# Fitting a minibinder to a helical face of Skp

The surface covered by this binder was a long helical face of Skp, a molecular chaperone from Flavobacteriaceae. It mixed aromatic and aliphatic side chains with many glutamines and several glutamates. The 68-residue minibinder lay against it mainly through its second helix, helped by its first helix and the connecting loop.

Target sequence: MKTFRKLLFTAFLALSVSFVSQAQEIAHINAQELVAQMPEYKTANDQLLKMRESFAKDYQQMVEEFQTKATKFQQEEQTAGDAVNQTRMQELQDLQNRVQQLELNADSELGKKQEELLKPVLEKATTAIQKVARAKGYKFVLDSTMGSGILMADGPDLMADVKKELGIN

Starting binder: SELARALAELAKRDPKAGIIYAKLVIAIFKKRMAERRGGEEAEREVRRLEREIRRLFRRLLRRYLASQ

Folding the sequences together gives this model.
């Protein structure tokens, strides 16, 4: 009788522990923080920075040329004569068009390059997150990046495990 | 003036401001040429350009103040 009661109590505790250990289907990770630590992101960001600096330099040189010519043409306006002033007006308009075209090209090329360089980085991060989450039995992983709309993330944080998977440490 | 120099410096570092700045400078030059021609058509052109100059200057000034 006493041995039988101990066996029932032990079986009940084992079942209770099983119920308590079940449950966590949702984890989270700050994806922006993860990506920022990836070597591939740093390389991509360095290339984008250099490209931005090159466009900024070219842009500044064109604006300086415009300003220098505009100042000269304004100073000489009353003595240059109508035909020369008309030609100079066309030159300033052509320079303005070139400056505008450079800015449009820079925006387009930087946008394309950013997508090209960052897409494989984000894919690598996503793959690593999914691999870790699958191995741990999670069904959903929330991006807890600030401003994502997540107001509280008390569940499992995958950052340490995903960093290990990516070889970051 | 000090403001004119500040706007010229902004134009060198801010591409959106630079486009507005160049349009403003060109509009001012067009206005000066129209004033020298004189006549009824030139006066209509001067009034159009004065409105454009005011719009461009307000846009440029707003961008400058936001950058402070």
């Amino acid at each position: 009788m006493k041995t039988f009661r101990k066996l029932l109590f032990t079986a009940f505790l084992a079942l209770s522990v099983s119920f308590v250990s079940q449950a966590q289907e949702i984890a989270h990770i700050n994806a922006q923080e993860l990506v920022a630590q990836m070597p591939e992101y740093k390389t991509a960001n360095d290339q984008l920075l250099k490209m931005r600096e090159s466009f900024a330099k070219d842009y500044q040189q064109m604006v300086e040329e415009f300003q220098t010519k505009a100042t000269k043409f304004q100073q000489e306006e009353q003595t240059a004569g109508d035909a020369v002033n008309q030609t100079r007006m066309q030159e300033l308009q052509d320079l303005q068009n070139r400056v505008q075209q450079l800015e449009l090209n820079a925006d387009s090329e930087l946008g394309k390059k950013q997508e090209e360089l960052l897409k494989p980085v984000l894919e690598k991060a996503t793959t690593a997150i999914q691999k870790v989450a699958r191995a741990k039995g999670y069904k959903f992983v929330l991006d807890s990046t600030m401003g994502s709309g997540i107001l509280m993330a008390d569940g499992p944080d995958l950052m340490a495990d995903v960093k290990k998977e990516l070889g970051i440490n | 003036s000090e403001l004119a120099r500040a706007l010229a410096e902004l134009a060198k570092r801010d591409p959106k401001a630079g486009i507005i700045y160049a349009k403003l400078v060109i509009a001012i030059f067009k206005k000066r040429m129209a004033e020298r021609r004189g006549g009824e058509e030139a006066e209509r052109e001067v009034r159009r350009l004065e409105r454009e100059i005011r719009r461009l200057f307000r846009r440029l000034l707003r961008r400058y103040l936001a950058s402070q």

All structures here were computed, and each change in binding reflects how a structure prediction model rated the interface, not a measurement. Each mutant was built on and compared with the template, the best design up to that point. Mutations always refer to the binder.

## Mutant 1: A8→Q

A8, in the first helix, shared a backbone hydrogen bond with target Q67. With glutamine there, predicted binding was weaker. The model could not place the binder confidently, so the contacts offered no explanation.

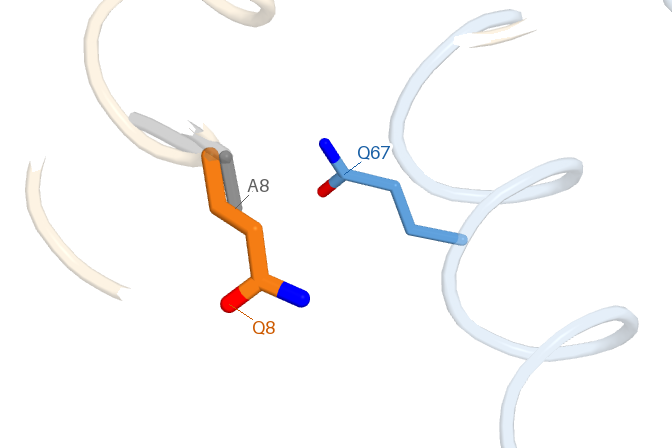
A8→Q laid onto the template's pose near target Q67, with the old side chain gray, the new one orange and the target blue. Here and below, any dashes link polar atoms that lie close in one sampled model; only those that persist from model to model count as bonds in the text.

## Mutant 2: K12→R

K12, also in the first helix, rested against target E64. Arginine was predicted to impair binding, and the pose became uncertain. Keeping the positive charge was apparently not enough in this setting.

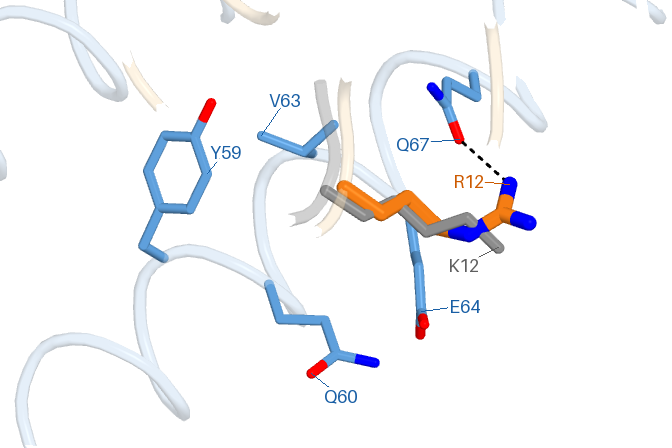
K12→R beside target Y59, Q60, V63, E64 and Q67.

## Mutant 3: Y21→Q

The ring of Y21, in the second helix, lay against target Q67. This mutant was predicted to bind much more weakly and had no reliable pose. Glutamine probably could not replace the broad, rigid surface of an aromatic ring.

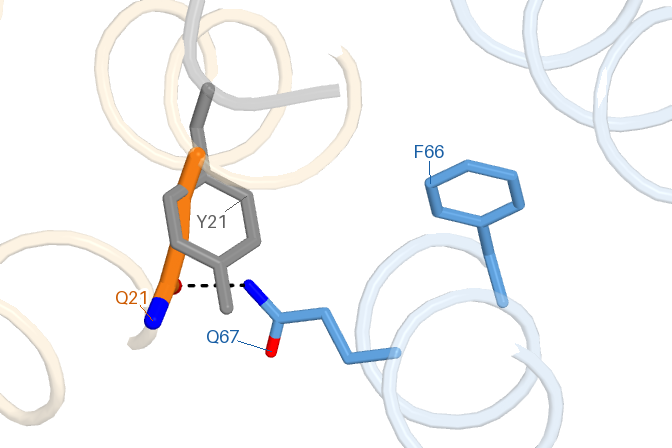
Y21→Q near target F66 and Q67.

## Mutant 4: M33→R

Late in the second helix, M33 touched target N85, Q86 and M89. Predicted binding fell with arginine, and no trustworthy complex emerged. A charged tip may have suited this uncharged patch less well than methionine's nonpolar chain.

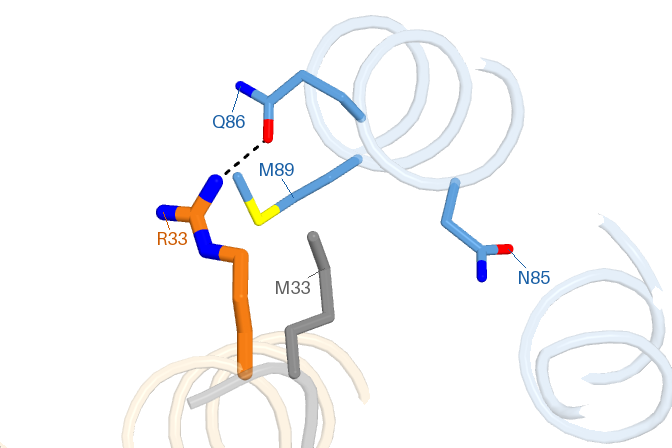
M33→R among target N85, Q86 and M89.

## Mutant 5: D14→S and Y64→F

Loop residue D14 made a backbone hydrogen bond with target Y59, while the binder's Y64, in the third helix, had no consistent target contact. The pair was predicted to weaken binding and left the pose unresolved. Aspartates often stabilize the start of a helix, so the loop may have suffered, but neither mutation was tested alone.

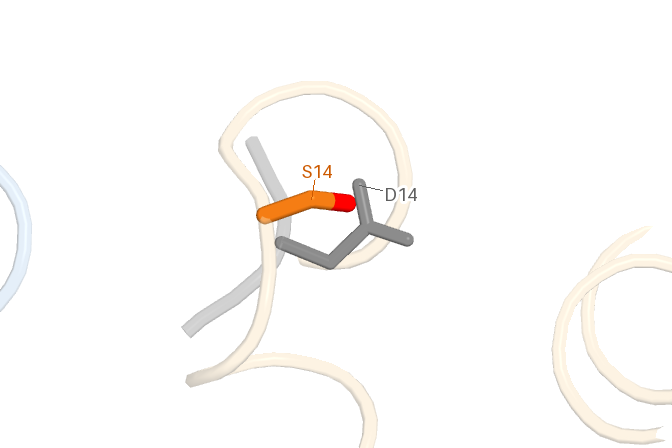
D14→S laid onto the template's pose, with no target residue close enough to draw.

## Mutant 6: A11→V and R36→Q

A11, in the first helix, had a backbone hydrogen bond with target Y59. In the second helix, R36 touched target E77 and Q78, forming a salt bridge with E77. Predicted binding was far weaker, with no dependable pose. Neutral glutamine cannot keep a salt bridge, and valine favors helices less than alanine does, so either could have contributed.

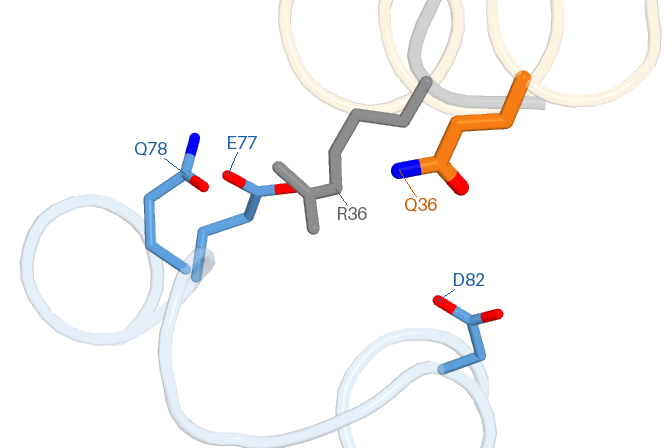
R36→Q near target E77, Q78 and D82.

## Mutant 7: K12→W and F29→M

K12 had contacted target E64, and F29, in the second helix, had nestled against target E77, M89 and L92. The mutant was predicted to bind more weakly.

W12 now lay on target Q67, M29 met F73 and M89, and binder I19 reached V99. However, the backbone hydrogen bonds at binder positions 8, 11 and 14 all vanished. The new packing probably did not make up for loosening the first helix and loop.

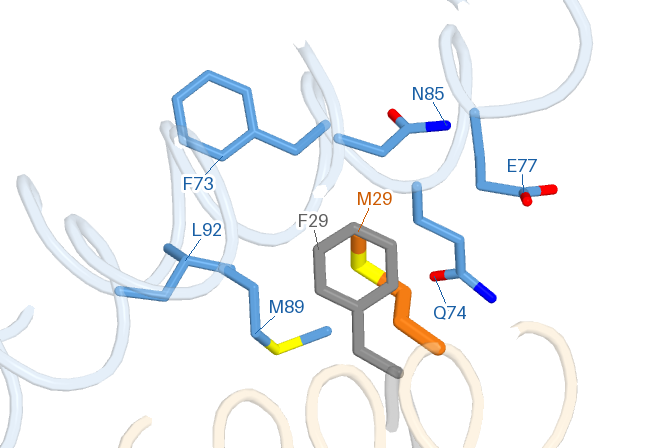
F29→M among target F73, Q74, E77, N85, M89 and L92.

## Mutant 8: A8→L

Leucine replaced the alanine whose contact was the backbone hydrogen bond with target Q67. It was predicted to impair binding. With the placement uncertain, the cause remained unclear.

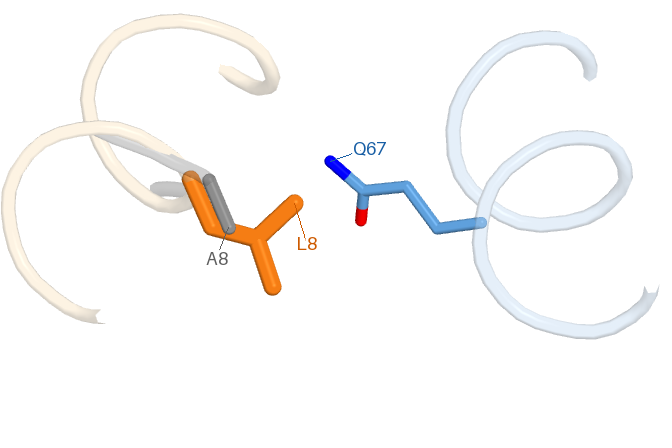
A8→L laid onto the template's pose near target Q67.

## Mutant 9: A11→R and F29→Q

These mutations altered A11, hydrogen-bonded to target Y59, and F29, seated against target E77, M89 and L92. Predicted binding was weaker, and the model settled on no clear pose. A polar amide may have been a poor partner for M89 and L92, although the bulk added at position 11 could also have mattered.

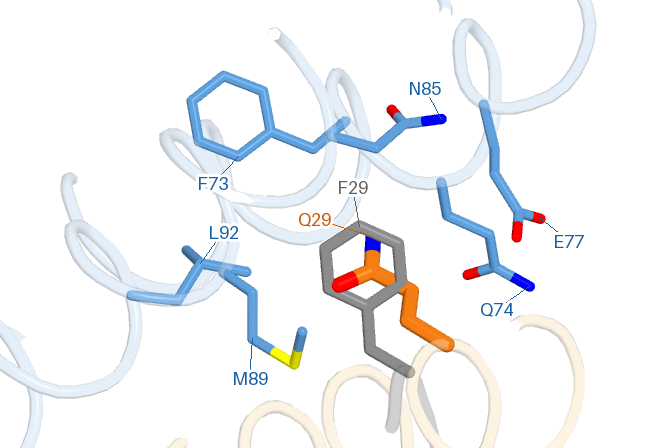
F29→Q among target F73, Q74, E77, N85, M89 and L92.

## Mutant 10: F29→A

This mutation alone removed the ring that touched target E77, M89 and L92. Predicted binding dropped sharply, and so did confidence in the pose. A methyl group presumably left that largely hydrophobic patch uncovered, marking F29 as an anchor.

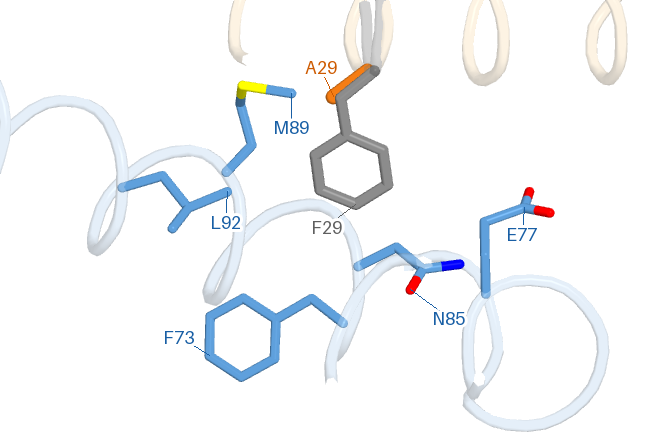
F29→A laid onto the template's pose near target F73, E77, N85, M89 and L92.

## Mutant 11: K12→E and F29→A

The lysine beside target E64 became acidic, and F29 again gave up the ring that met target E77, M89 and L92. The result was much weaker predicted binding, without a credible pose. E12 might have repelled E64, but F29→A had already caused a large loss by itself.

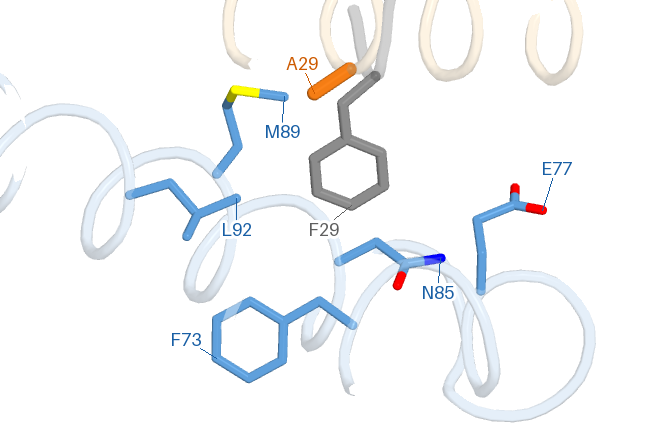
F29→A from the double mutant, laid onto the template's pose near target F73, E77, M89 and L92.

## Mutant 12: A11→M and K16→R

A11 held its backbone hydrogen bond with target Y59, and K16, early in the second helix, formed a salt bridge with target E103. Together the mutations were predicted to impair binding severely, and the binder's position was uncertain. Methionine may have crowded the interface, or arginine may have altered the bridge's geometry.

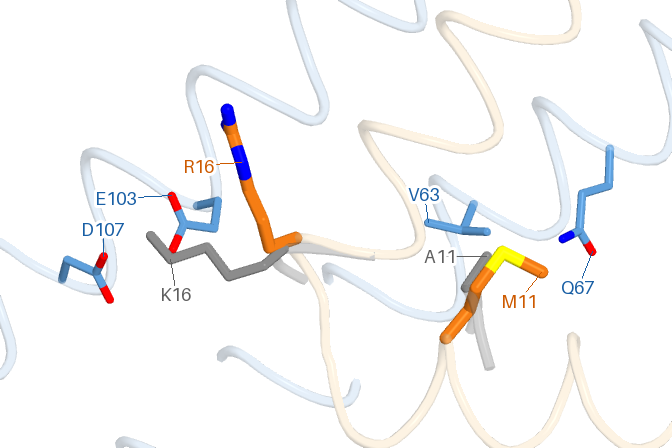
A11→M and K16→R laid onto the template's pose near target V63, Q67, E103 and D107.

## Mutant 13: P15→I

P15 began the second helix, touching target Y59 and E103. With isoleucine, the binder was predicted to bind much more tightly.

I15 kept both contacts and added target L102. Binder K12 traded E64 for V63 and Q67, and binder K23 reached Q96. The branched hydrophobic side chain probably filled the space beside Y59 better than proline's compact ring, letting its neighbors settle. This mutant became the template.

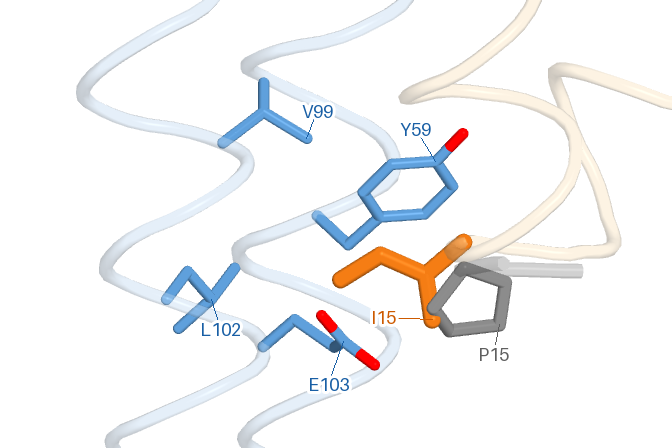
P15→I among target Y59, V99, L102 and E103.

## Mutant 14: A8→Q

On the I15 template, A8 still shared its backbone hydrogen bond with target Q67. This time glutamine left predicted binding essentially unchanged. Q8 kept the same bond and added no contact, so the mutation was not retained. Its earlier cost evidently depended on the surrounding design.

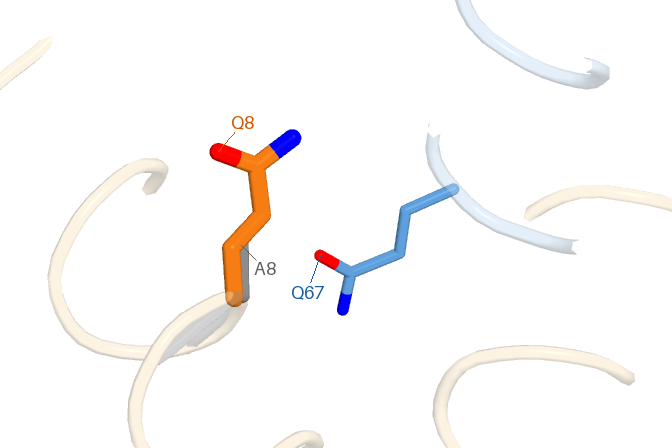
A8→Q beside target Q67.

## Mutant 15: K12→R and I15→L

K12 now lay against target V63 and Q67, and I15 against Y59, L102 and E103. Predicted binding was far weaker for this pair.

R12 touched target E64 and Q67 but missed V63, while L15 kept Y59 and E103 but lost L102. Leucine branches farther from the backbone than isoleucine and may have fitted less snugly, though its effect was not isolated.

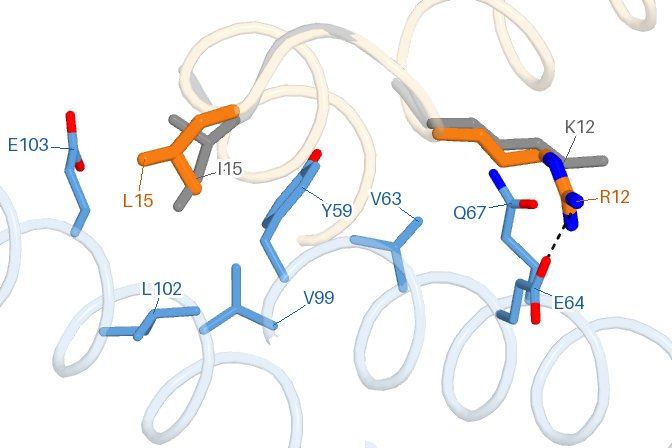
K12→R and I15→L near target Y59, V63, E64, Q67, V99, L102 and E103.

## Mutant 16: I15→P and M33→E

Proline returned in place of I15, which touched target Y59, L102 and E103, and glutamate replaced M33, which touched target N85, Q86 and M89. The mutant was predicted to bind much more weakly.

The binder shifted, leaving P15 only grazing target Y59 and V63, and E33 grazing Q86 and M89. Binder I19 picked up Y59 and V63, and V25 met A70, but K12 lost V63 and the backbone hydrogen bonds at positions 8 and 11 broke. Undoing the isoleucine gain likely explained at least part of the loss.

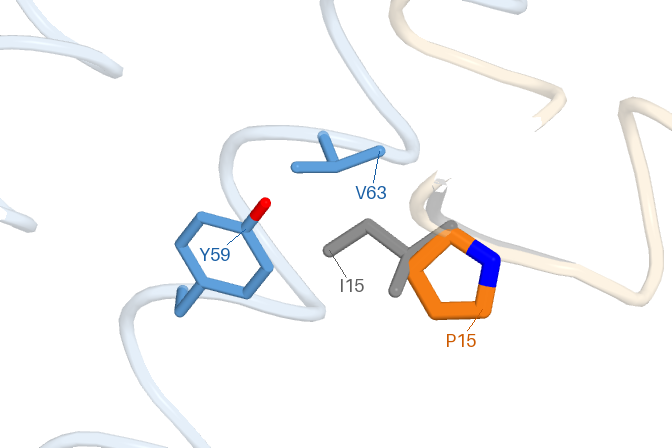
I15→P near target Y59 and V63, with the old binder laid onto the new pose.

## Mutant 17: K12→R and A22→M

K12 contacted target V63 and Q67, while A22, midway along the second helix, faced target F66 and Q96. The combination was predicted to improve binding and became the template.

R12 kept both contacts, adding a hydrogen bond to Q67 and a backbone hydrogen bond with Q60. M22 retained F66 and Q96 and extended to V63 and V99, while binder R36 gained packing against E77. Methionine plausibly filled hydrophobic space that alanine had left empty. It was never tested alone, however, and arginine at position 12 had appeared in two weaker mutants, so the credit stayed with the pair.

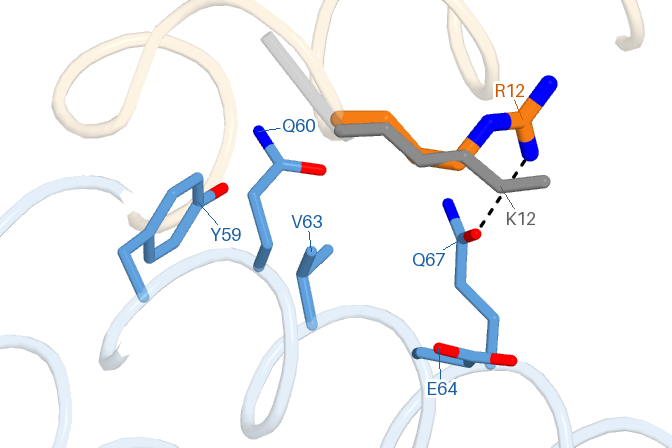
K12→R beside target Y59, Q60, V63, E64 and Q67.

## What this target wants from a binder

Mutant 17 was the best design, carrying K12→R, P15→I and A22→M. It had a confidently modelled interface and was predicted to bind far more tightly than the starting binder.

Final binder: SELARALAELARRDIKAGIIYMKLVIAIFKKRMAERRGGEEAEREVRRLEREIRRLFRRLLRRYLASQ

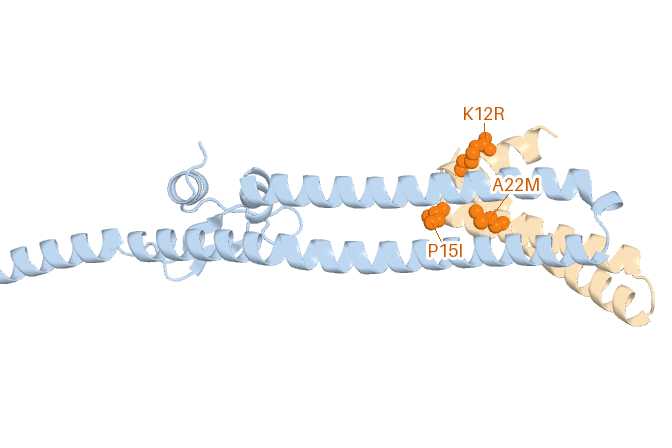
The final complex, with the target pale blue, the binder pale orange and the side chains that differ from the start as orange spheres.

The predictions favored hydrophobic side chains along the second helix. Isoleucine at position 15 gave the clearest gain, and in the final model it touched target Y59, V99 and E103. M22, V25 and I26 gathered around target F66, although the last two were never varied. Single mutations supported keeping aromatic rings at positions 21 and 29, and methionine at 33.

Polar contacts framed this packing. Binder K16 paired with target E103, and R32 and R36 with E77, suggesting that basic residues belong there. R12 hydrogen-bonded to target Q60 and Q67 but was favored only alongside I15 and M22. Backbone hydrogen bonds at positions 8 and 11 held the first helix, where alanine sufficed.

The predictions argued against trimming the aromatic anchors, putting a charge at position 33 or restoring proline at 15. Leucine at 15 and larger residues at 11 also looked unpromising, though they were tried only alongside other mutations.